Substitutions in an antibody Fv directed at a PilZ domain-containing protein

The target was a PilZ domain-containing protein from Methylobacterium: MSENRSLVRRQTFRHAEIIISAALAFTCSVANLTEAGALLLVRSESAVPDVFDLTIGPSDDRHPCRVIWRLPGEVGVCFETTRAEA

The starting Fv, with heavy (HC) and light (LC) chains each numbered sequentially, was: VH: QVQLVQSGAEVKKPGSSVKVSCKASGGTSDNLAFGWVRQAPGQGLEWVGSVIASYGTANYARKFQGRVTITADKSSNIAYMELTSLRFEDTAVYYCARVYIPRGALFGILDPRYMDVWGQGTTVTVSS VL: QSALTQPPSASGSPGQSVTISCTGTYNDDDDDYIFSWYQQHAGKVPKLMIFESFIPHSGVPDRFSGSKSGNTASLTVSGLQAEDEADYYCSSYDDDTERFVFGGGTKLTVL

Folding the sequences together gives this model.
Amino acid sequence: MSENRSLVRRQTFRHAEIIISAALAFTCSVANLTEAGALLLVRSESAVPDVFDLTIGPSDDRHPCRVIWRLPGEVGVCFETTRAEA
Amino acid sequence: QVQLVQSGAEVKKPGSSVKVSCKASGGTSDNLAFGWVRQAPGQGLEWVGSVIASYGTANYARKFQGRVTITADKSSNIAYMELTSLRFEDTAVYYCARVYIPRGALFGILDPRYMDVWGQGTTVTVSS
Amino acid sequence: QSALTQPPSASGSPGQSVTISCTGTYNDDDDDYIFSWYQQHAGKVPKLMIFESFIPHSGVPDRFSGSKSGNTASLTVSGLQAEDEADYYCSSYDDDTERFVFGGGTKLTVL
């Protein structure tokens, strides 16, 4: 059975920042990006907070995120329209 | 922590074959993938090929196409690299490494990225 | 097929910063190249330093950083220390051919 990998190219390979505070952000890579969420490749999945803002590439746009799942080196997030701090 | 342990050094004659093994232990992974990288004395790193154990899919550098076979046994977590028709220039240290593939990628997408865990290397010497 | 070109050597004094470049053959208009950097001390096995072009691997000191512009990646070592003397290799995976490639390596000397 042949793999049809060339038709399913890499989704997104974008430099991004997980914004922790005005003075602290974690660099990550967006491996998968949809309207509803993203797969983020990270140095330490345990260091990523449950909610955060994400900036992708050179854009100043902030994408509010909630972590849905964690795996070694990976965080799956969903995007929120508006995030209220608990 | 995943560890990779390779088989011992080999001394071979030109025209013969060598089969190097690499056993992964100490971790849990459904999509274990192995890369093979060699380094001739005083030279740089050269990718030989890779295999994804769950699918049995292997890819080889063009230079080795037709002379190398890379396999993996997912039940034992052992990968093998066999290089045939050995030449003097095949003298090198052969490393195995775990190829990282994101687990959260879309179903059916294999997305090898980098080699994060390396074995100790196996010296293969080809001499008459 | 893509090839990765590195300078054969680089050097710096303790405390300085050194940047090692890695250039691919294709310059597509997007982020086609995803680079990794490996460190190899003499007689030792390679160690992953930077993945996804930018991210230091776990246990790698923060003085190691990666960047990318077009088809060129850079590894920067700031606050250079004697133990940073090693060979450094960039690598990338080409998803069109399903192959990895390594650069030729850069010998970093600490003066």

All structures and effects on binding described here were computed by a predictive model and are plausible estimates, not measurements.

The first mutant, HC Gly104 to Ser, ranked worse than the starting design. The glycine backbone had formed a hydrogen bond to target Glu74, whereas serine lost that bond and only grazed target Asn32 and Leu39. The bond may require a loop conformation that glycine adopts more easily.

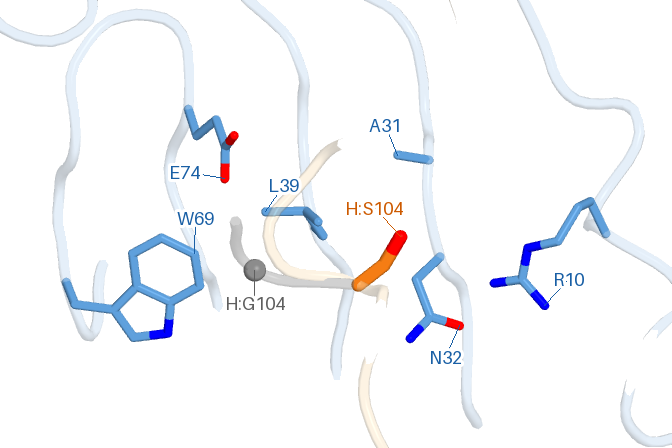
HC Gly104 to Ser, with the old residue in gray, the new in orange and target residues, including Asn32, Leu39 and Glu74, in blue. Throughout, dashed lines are the polar contacts of just the one model drawn; the text counts only contacts that most of the models share.

Combining HC Ile109 to Phe with HC Pro112 to Gln greatly reduced predicted binding. The isoleucine had rested against target Val8, while the proline had no stable contact. The mutant could not be placed reliably on the target, and the effects of the two substitutions could not be separated.

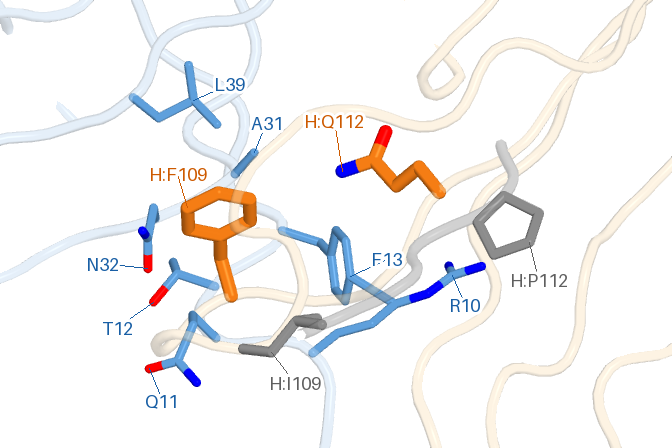
HC Ile109 to Phe and Pro112 to Gln, overlaid on the earlier pose near target Arg10, Phe13 and Leu39.

HC Leu106 to Asn ranked far worse than the starting design. The leucine had only brushed target Asn32, yet its replacement left no dependable binding mode. So marginal a contact did not explain the size of the loss.

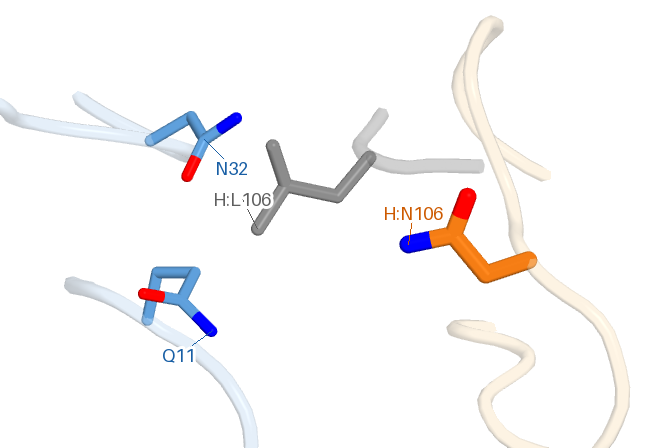
HC Leu106 to Asn, overlaid on the earlier pose near target Gln11 and Asn32.

LC Glu52 to Pro was predicted to diminish binding sharply. This CDR-L2 glutamate had hydrogen-bonded to target Ser29 and lain against both Ser29 and Leu41; with proline, the arrangement of the complex became uncertain. Proline has no polar side chain and restricts the backbone, and either property could have been responsible.

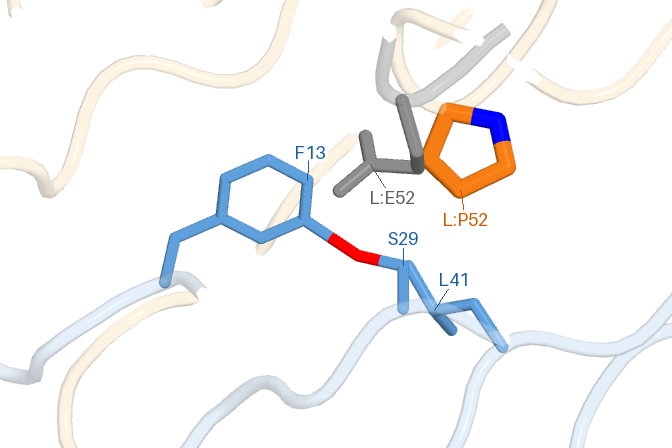
LC Glu52 to Pro, with target Phe13, Ser29 and Leu41.

A mutant carrying HC Ala105 to Leu and LC Phe54 to Tyr outperformed the starting design in silico and became the best design so far. In CDR-H3, alanine had scarcely reached target Asn32 and Leu39, but the longer leucine packed against Leu39. In CDR-L2, tyrosine preserved the ring's contact with target His15 and added Thr27. Both plausibly buried more surface, although neither was tested alone.

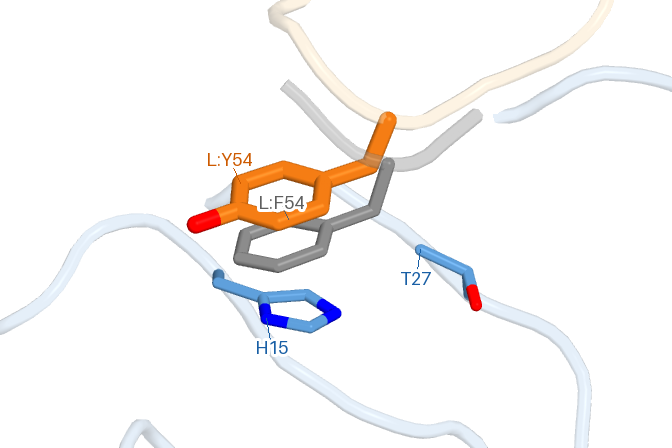
LC Phe54 to Tyr, with target His15 and Thr27.

On this background, HC Arg103 to Tyr together with the reversion LC Tyr54 to Phe ranked far worse. HC Tyr103 kept the backbone hydrogen bond to target Glu74 and gained contact with Leu71, while LC Phe54 retained target His15 but lost Thr27. The Fv also shifted on the target, and the decline could not be assigned to either substitution.

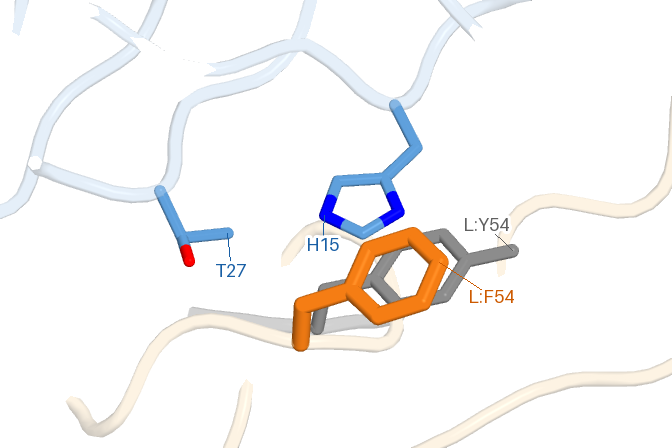
LC Tyr54 to Phe, with target His15 and Thr27.

HC Leu106 to Asp improved predicted binding and was carried forward. Neither residue touched the target consistently. Elsewhere, HC Arg113 gained a hydrogen bond to the backbone of target Thr12 and LC Phe51 packed against target Val42, while LC Tyr54 left target Thr27. The benefit was presumably indirect, perhaps through the conformation of CDR-H3. Polarity alone was an unlikely cause, since the similarly sized asparagine had fared so poorly, albeit on the starting background.

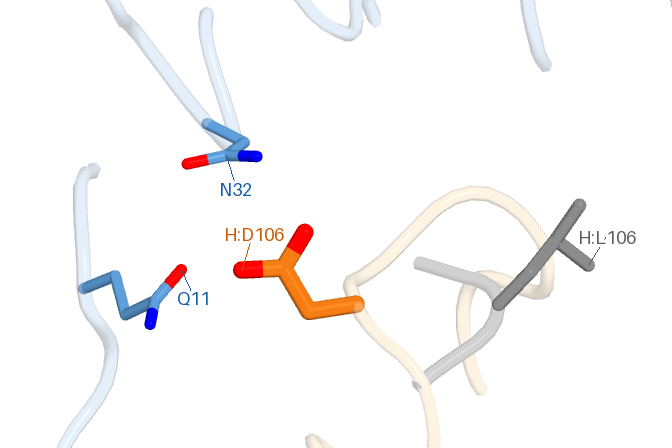
HC Leu106 to Asp near target Gln11 and Asn32, with the earlier binder overlaid on the new pose.

HC Gly108 to Trp underperformed the best design so far in silico. Glycine had made no lasting contact, and tryptophan reached target Leu7. The added hydrophobic contact may have been outweighed by the cost of fitting a bulky residue into a flexible part of CDR-H3.

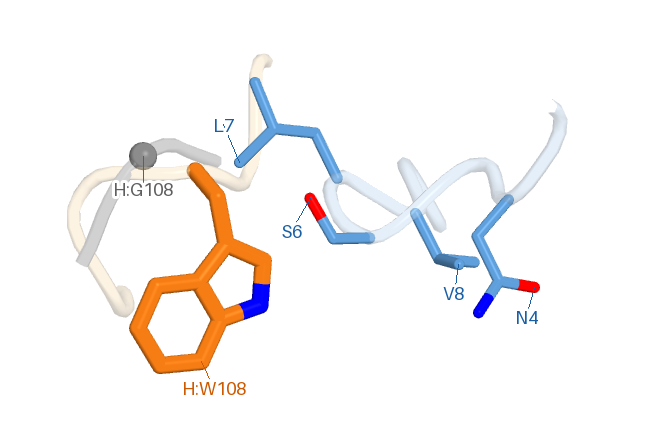
HC Gly108 to Trp, with target Asn4, Ser6, Leu7 and Val8.

With HC Pro112 to Ala, predicted binding was reduced. Proline had no regular partner and alanine only skimmed target Arg14, but the Fv moved. HC Asp111 formed a salt bridge with Arg14, LC Ile34 switched from target Phe13 to Arg14, and HC Tyr100 bonded to the backbone of target Pro72. Meanwhile, HC Arg113 lost target Thr12 and LC Phe51 lost target Val42. The rigid proline may therefore have served to position its neighbours.

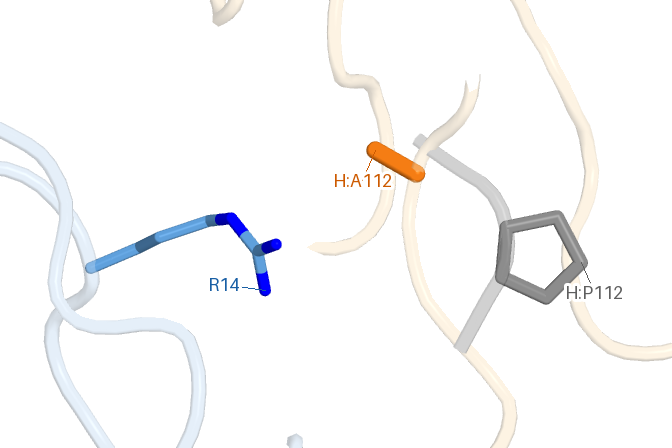
HC Pro112 to Ala, with target Arg14.

HC Ile52 to Pro, in CDR-H2, was predicted to boost binding and was retained. Neither side chain engaged the target, so the gain probably came from the accompanying change in pose. HC Tyr100 exchanged packing against target Glu74 for Gly73 and hydrogen-bonded to the Pro72 backbone. HC Leu105 moved from target Leu39 to Trp69, whose broad ring suits an aliphatic partner, while HC Arg113 lost its bond to target Thr12.

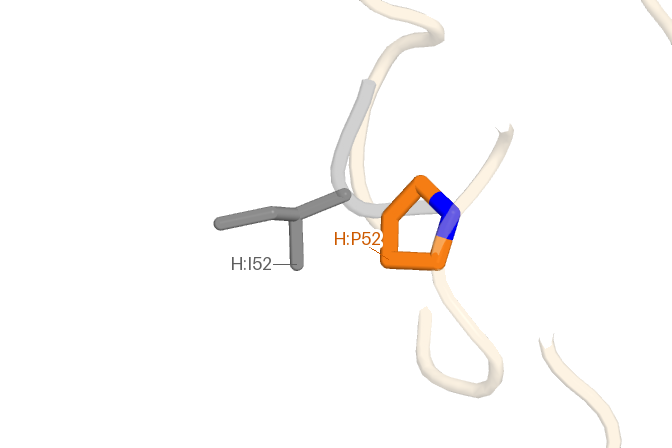
HC Ile52 to Pro, with no target residue near enough to be drawn.

Pairing HC Pro102 to Asn with HC Arg103 to Tyr gave a mutant predicted to bind much more weakly. The proline had lain against target Leu41, and the arginine against target Leu71 with its backbone bonded to Glu74. No reliable complex was obtained after the change. Both mutants containing HC Tyr103 had now ranked far worse, which cast suspicion on it, but each carried a second substitution.

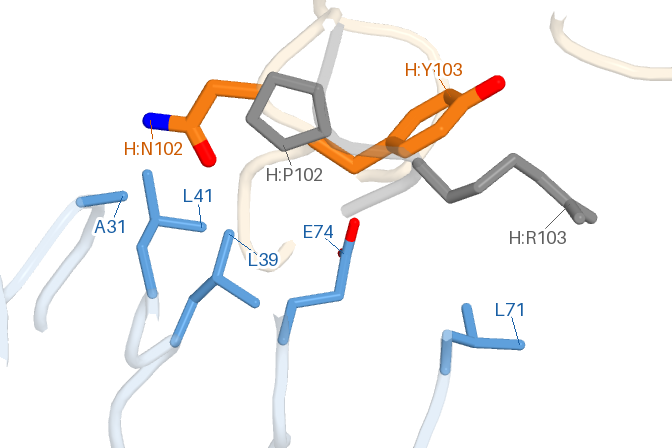
HC Pro102 to Asn and Arg103 to Tyr, overlaid on the earlier pose near target Leu41, Leu71 and Glu74.

HC Asp111 to Glu left predicted binding essentially unchanged and was not adopted. Although the aspartate had formed a salt bridge with target Arg10 in the starting design, it had no persistent contact by this stage. Glutamate, longer but of the same charge, found none either.

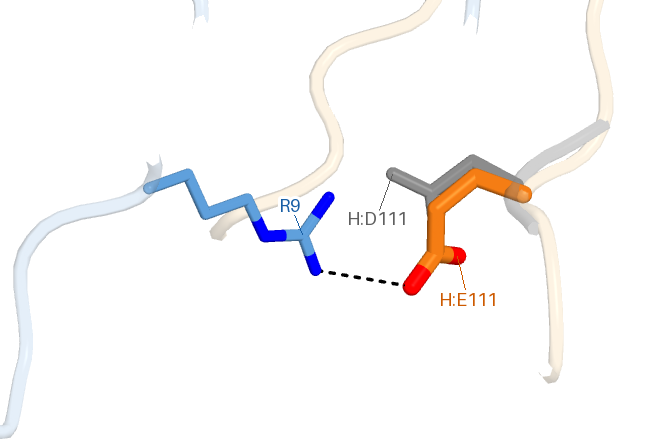
HC Asp111 to Glu, with target Arg9.

LC Asp29 to Tyr ranked about level with the best design so far and was set aside. Neither residue made sustained contact from this CDR-L1 position, which probably explained why exchanging a charge for an aromatic ring mattered so little.

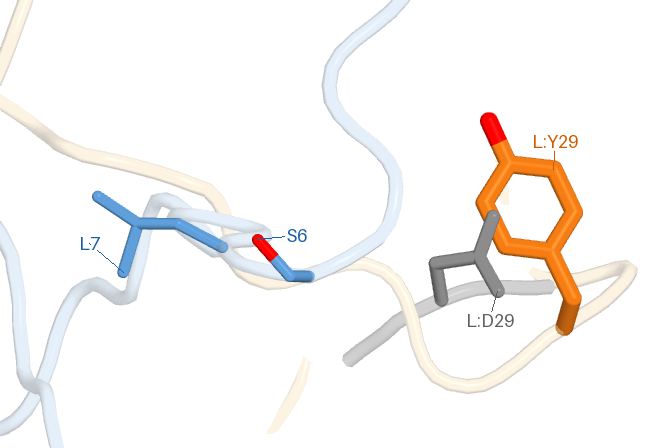
LC Asp29 to Tyr, with target Ser6 and Leu7.

The mutant combining HC Tyr55 to Ser and LC Ile34 to Pro was predicted to bind more tightly, and both substitutions were kept. HC position 55, in CDR-H2, had no stable contact before or after. In CDR-L1, isoleucine had leaned on target Arg14, whereas proline sat against Phe13, a commonly favorable pairing of rings. LC Tyr54 also reached Phe13, and HC Arg113 regained its bond to the target Thr12 backbone and was no longer close to the like-charged Arg14. Better packing and less repulsion may both have helped, but the share of each substitution was unknown.

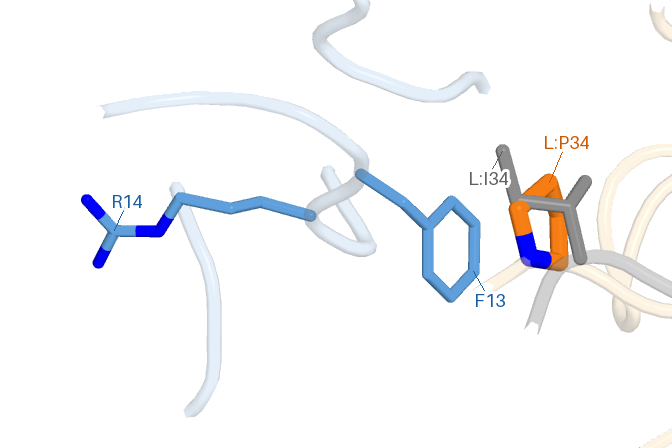
LC Ile34 to Pro, with target Phe13 and Arg14.

After HC Asn31 to Tyr, predicted binding was about the same, and the substitution was not kept. This CDR-H1 site held no firm contact with either side chain. LC Lys68 newly touched target Phe13, without evident benefit.

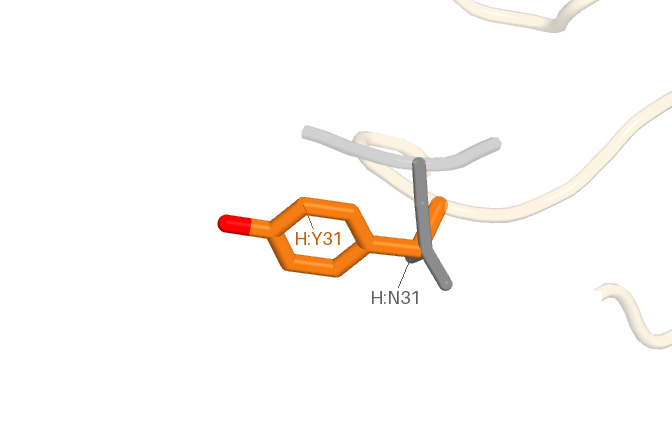
HC Asn31 to Tyr, with no target residue near enough to be drawn.

The best design overall carried HC Ile52 to Pro, Tyr55 to Ser, Ala105 to Leu and Leu106 to Asp, together with LC Ile34 to Pro and Phe54 to Tyr. It ranked far better than the starting design, and its interface was predicted with confidence.

Its sequence was: VH: QVQLVQSGAEVKKPGSSVKVSCKASGGTSDNLAFGWVRQAPGQGLEWVGSVPASSGTANYARKFQGRVTITADKSSNIAYMELTSLRFEDTAVYYCARVYIPRGLDFGILDPRYMDVWGQGTTVTVSS VL: QSALTQPPSASGSPGQSVTISCTGTYNDDDDDYPFSWYQQHAGKVPKLMIFESYIPHSGVPDRFSGSKSGNTASLTVSGLQAEDEADYYCSSYDDDTERFVFGGGTKLTVL

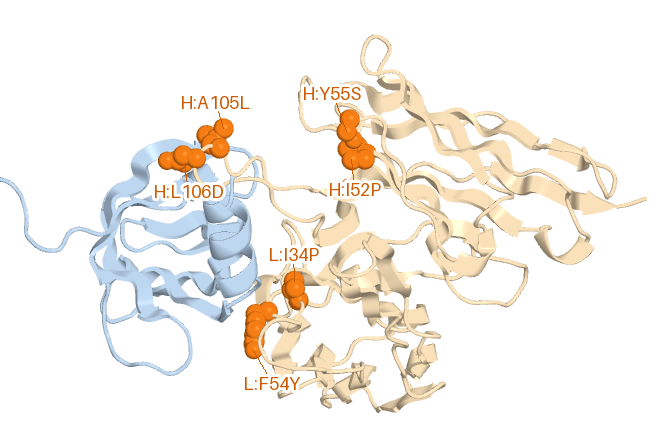
The final complex, with the target in pale blue, the binder in pale orange and side chains differing from the start as orange spheres.

Taken together, the predictions favored a CDR-H3 that covered the target's Leu39, Leu41, Trp69 and Leu71 with nonpolar surface. In the final complex, HC Pro102 met Leu41, HC Leu105 met Trp69 and Leu71, and HC Leu110 met Leu39. The aromatic HC Phe107 lay across a patch that included Thr34, Leu39 and Trp69, with its backbone bonded to target Asn32. Hydrogen bonds bordered this core: target Glu74 paired with HC Tyr100 and the backbones of HC Arg103 and Gly104, while HC Tyr100 and Arg113 bonded to the target backbone.

From the light chain, the preferred arrangement placed the rings of LC Pro34 and Tyr54 around target Phe13 and His15, the polar LC Glu52 at target Ser29, and the hydrophobic LC Phe51 and Ile55 along target Thr27, Cys28, Val42 and Arg43. The predictions also favored HC Pro52 and Asp106, apparently for indirect reasons. They disfavored enlarging HC Gly104 or Gly108, replacing HC Pro112, and introducing HC Asn106, LC Pro52 or, less certainly, HC Tyr103. A new contact was not enough in itself, and preserving the loop shapes that presented the existing ones seemed to matter at least as much.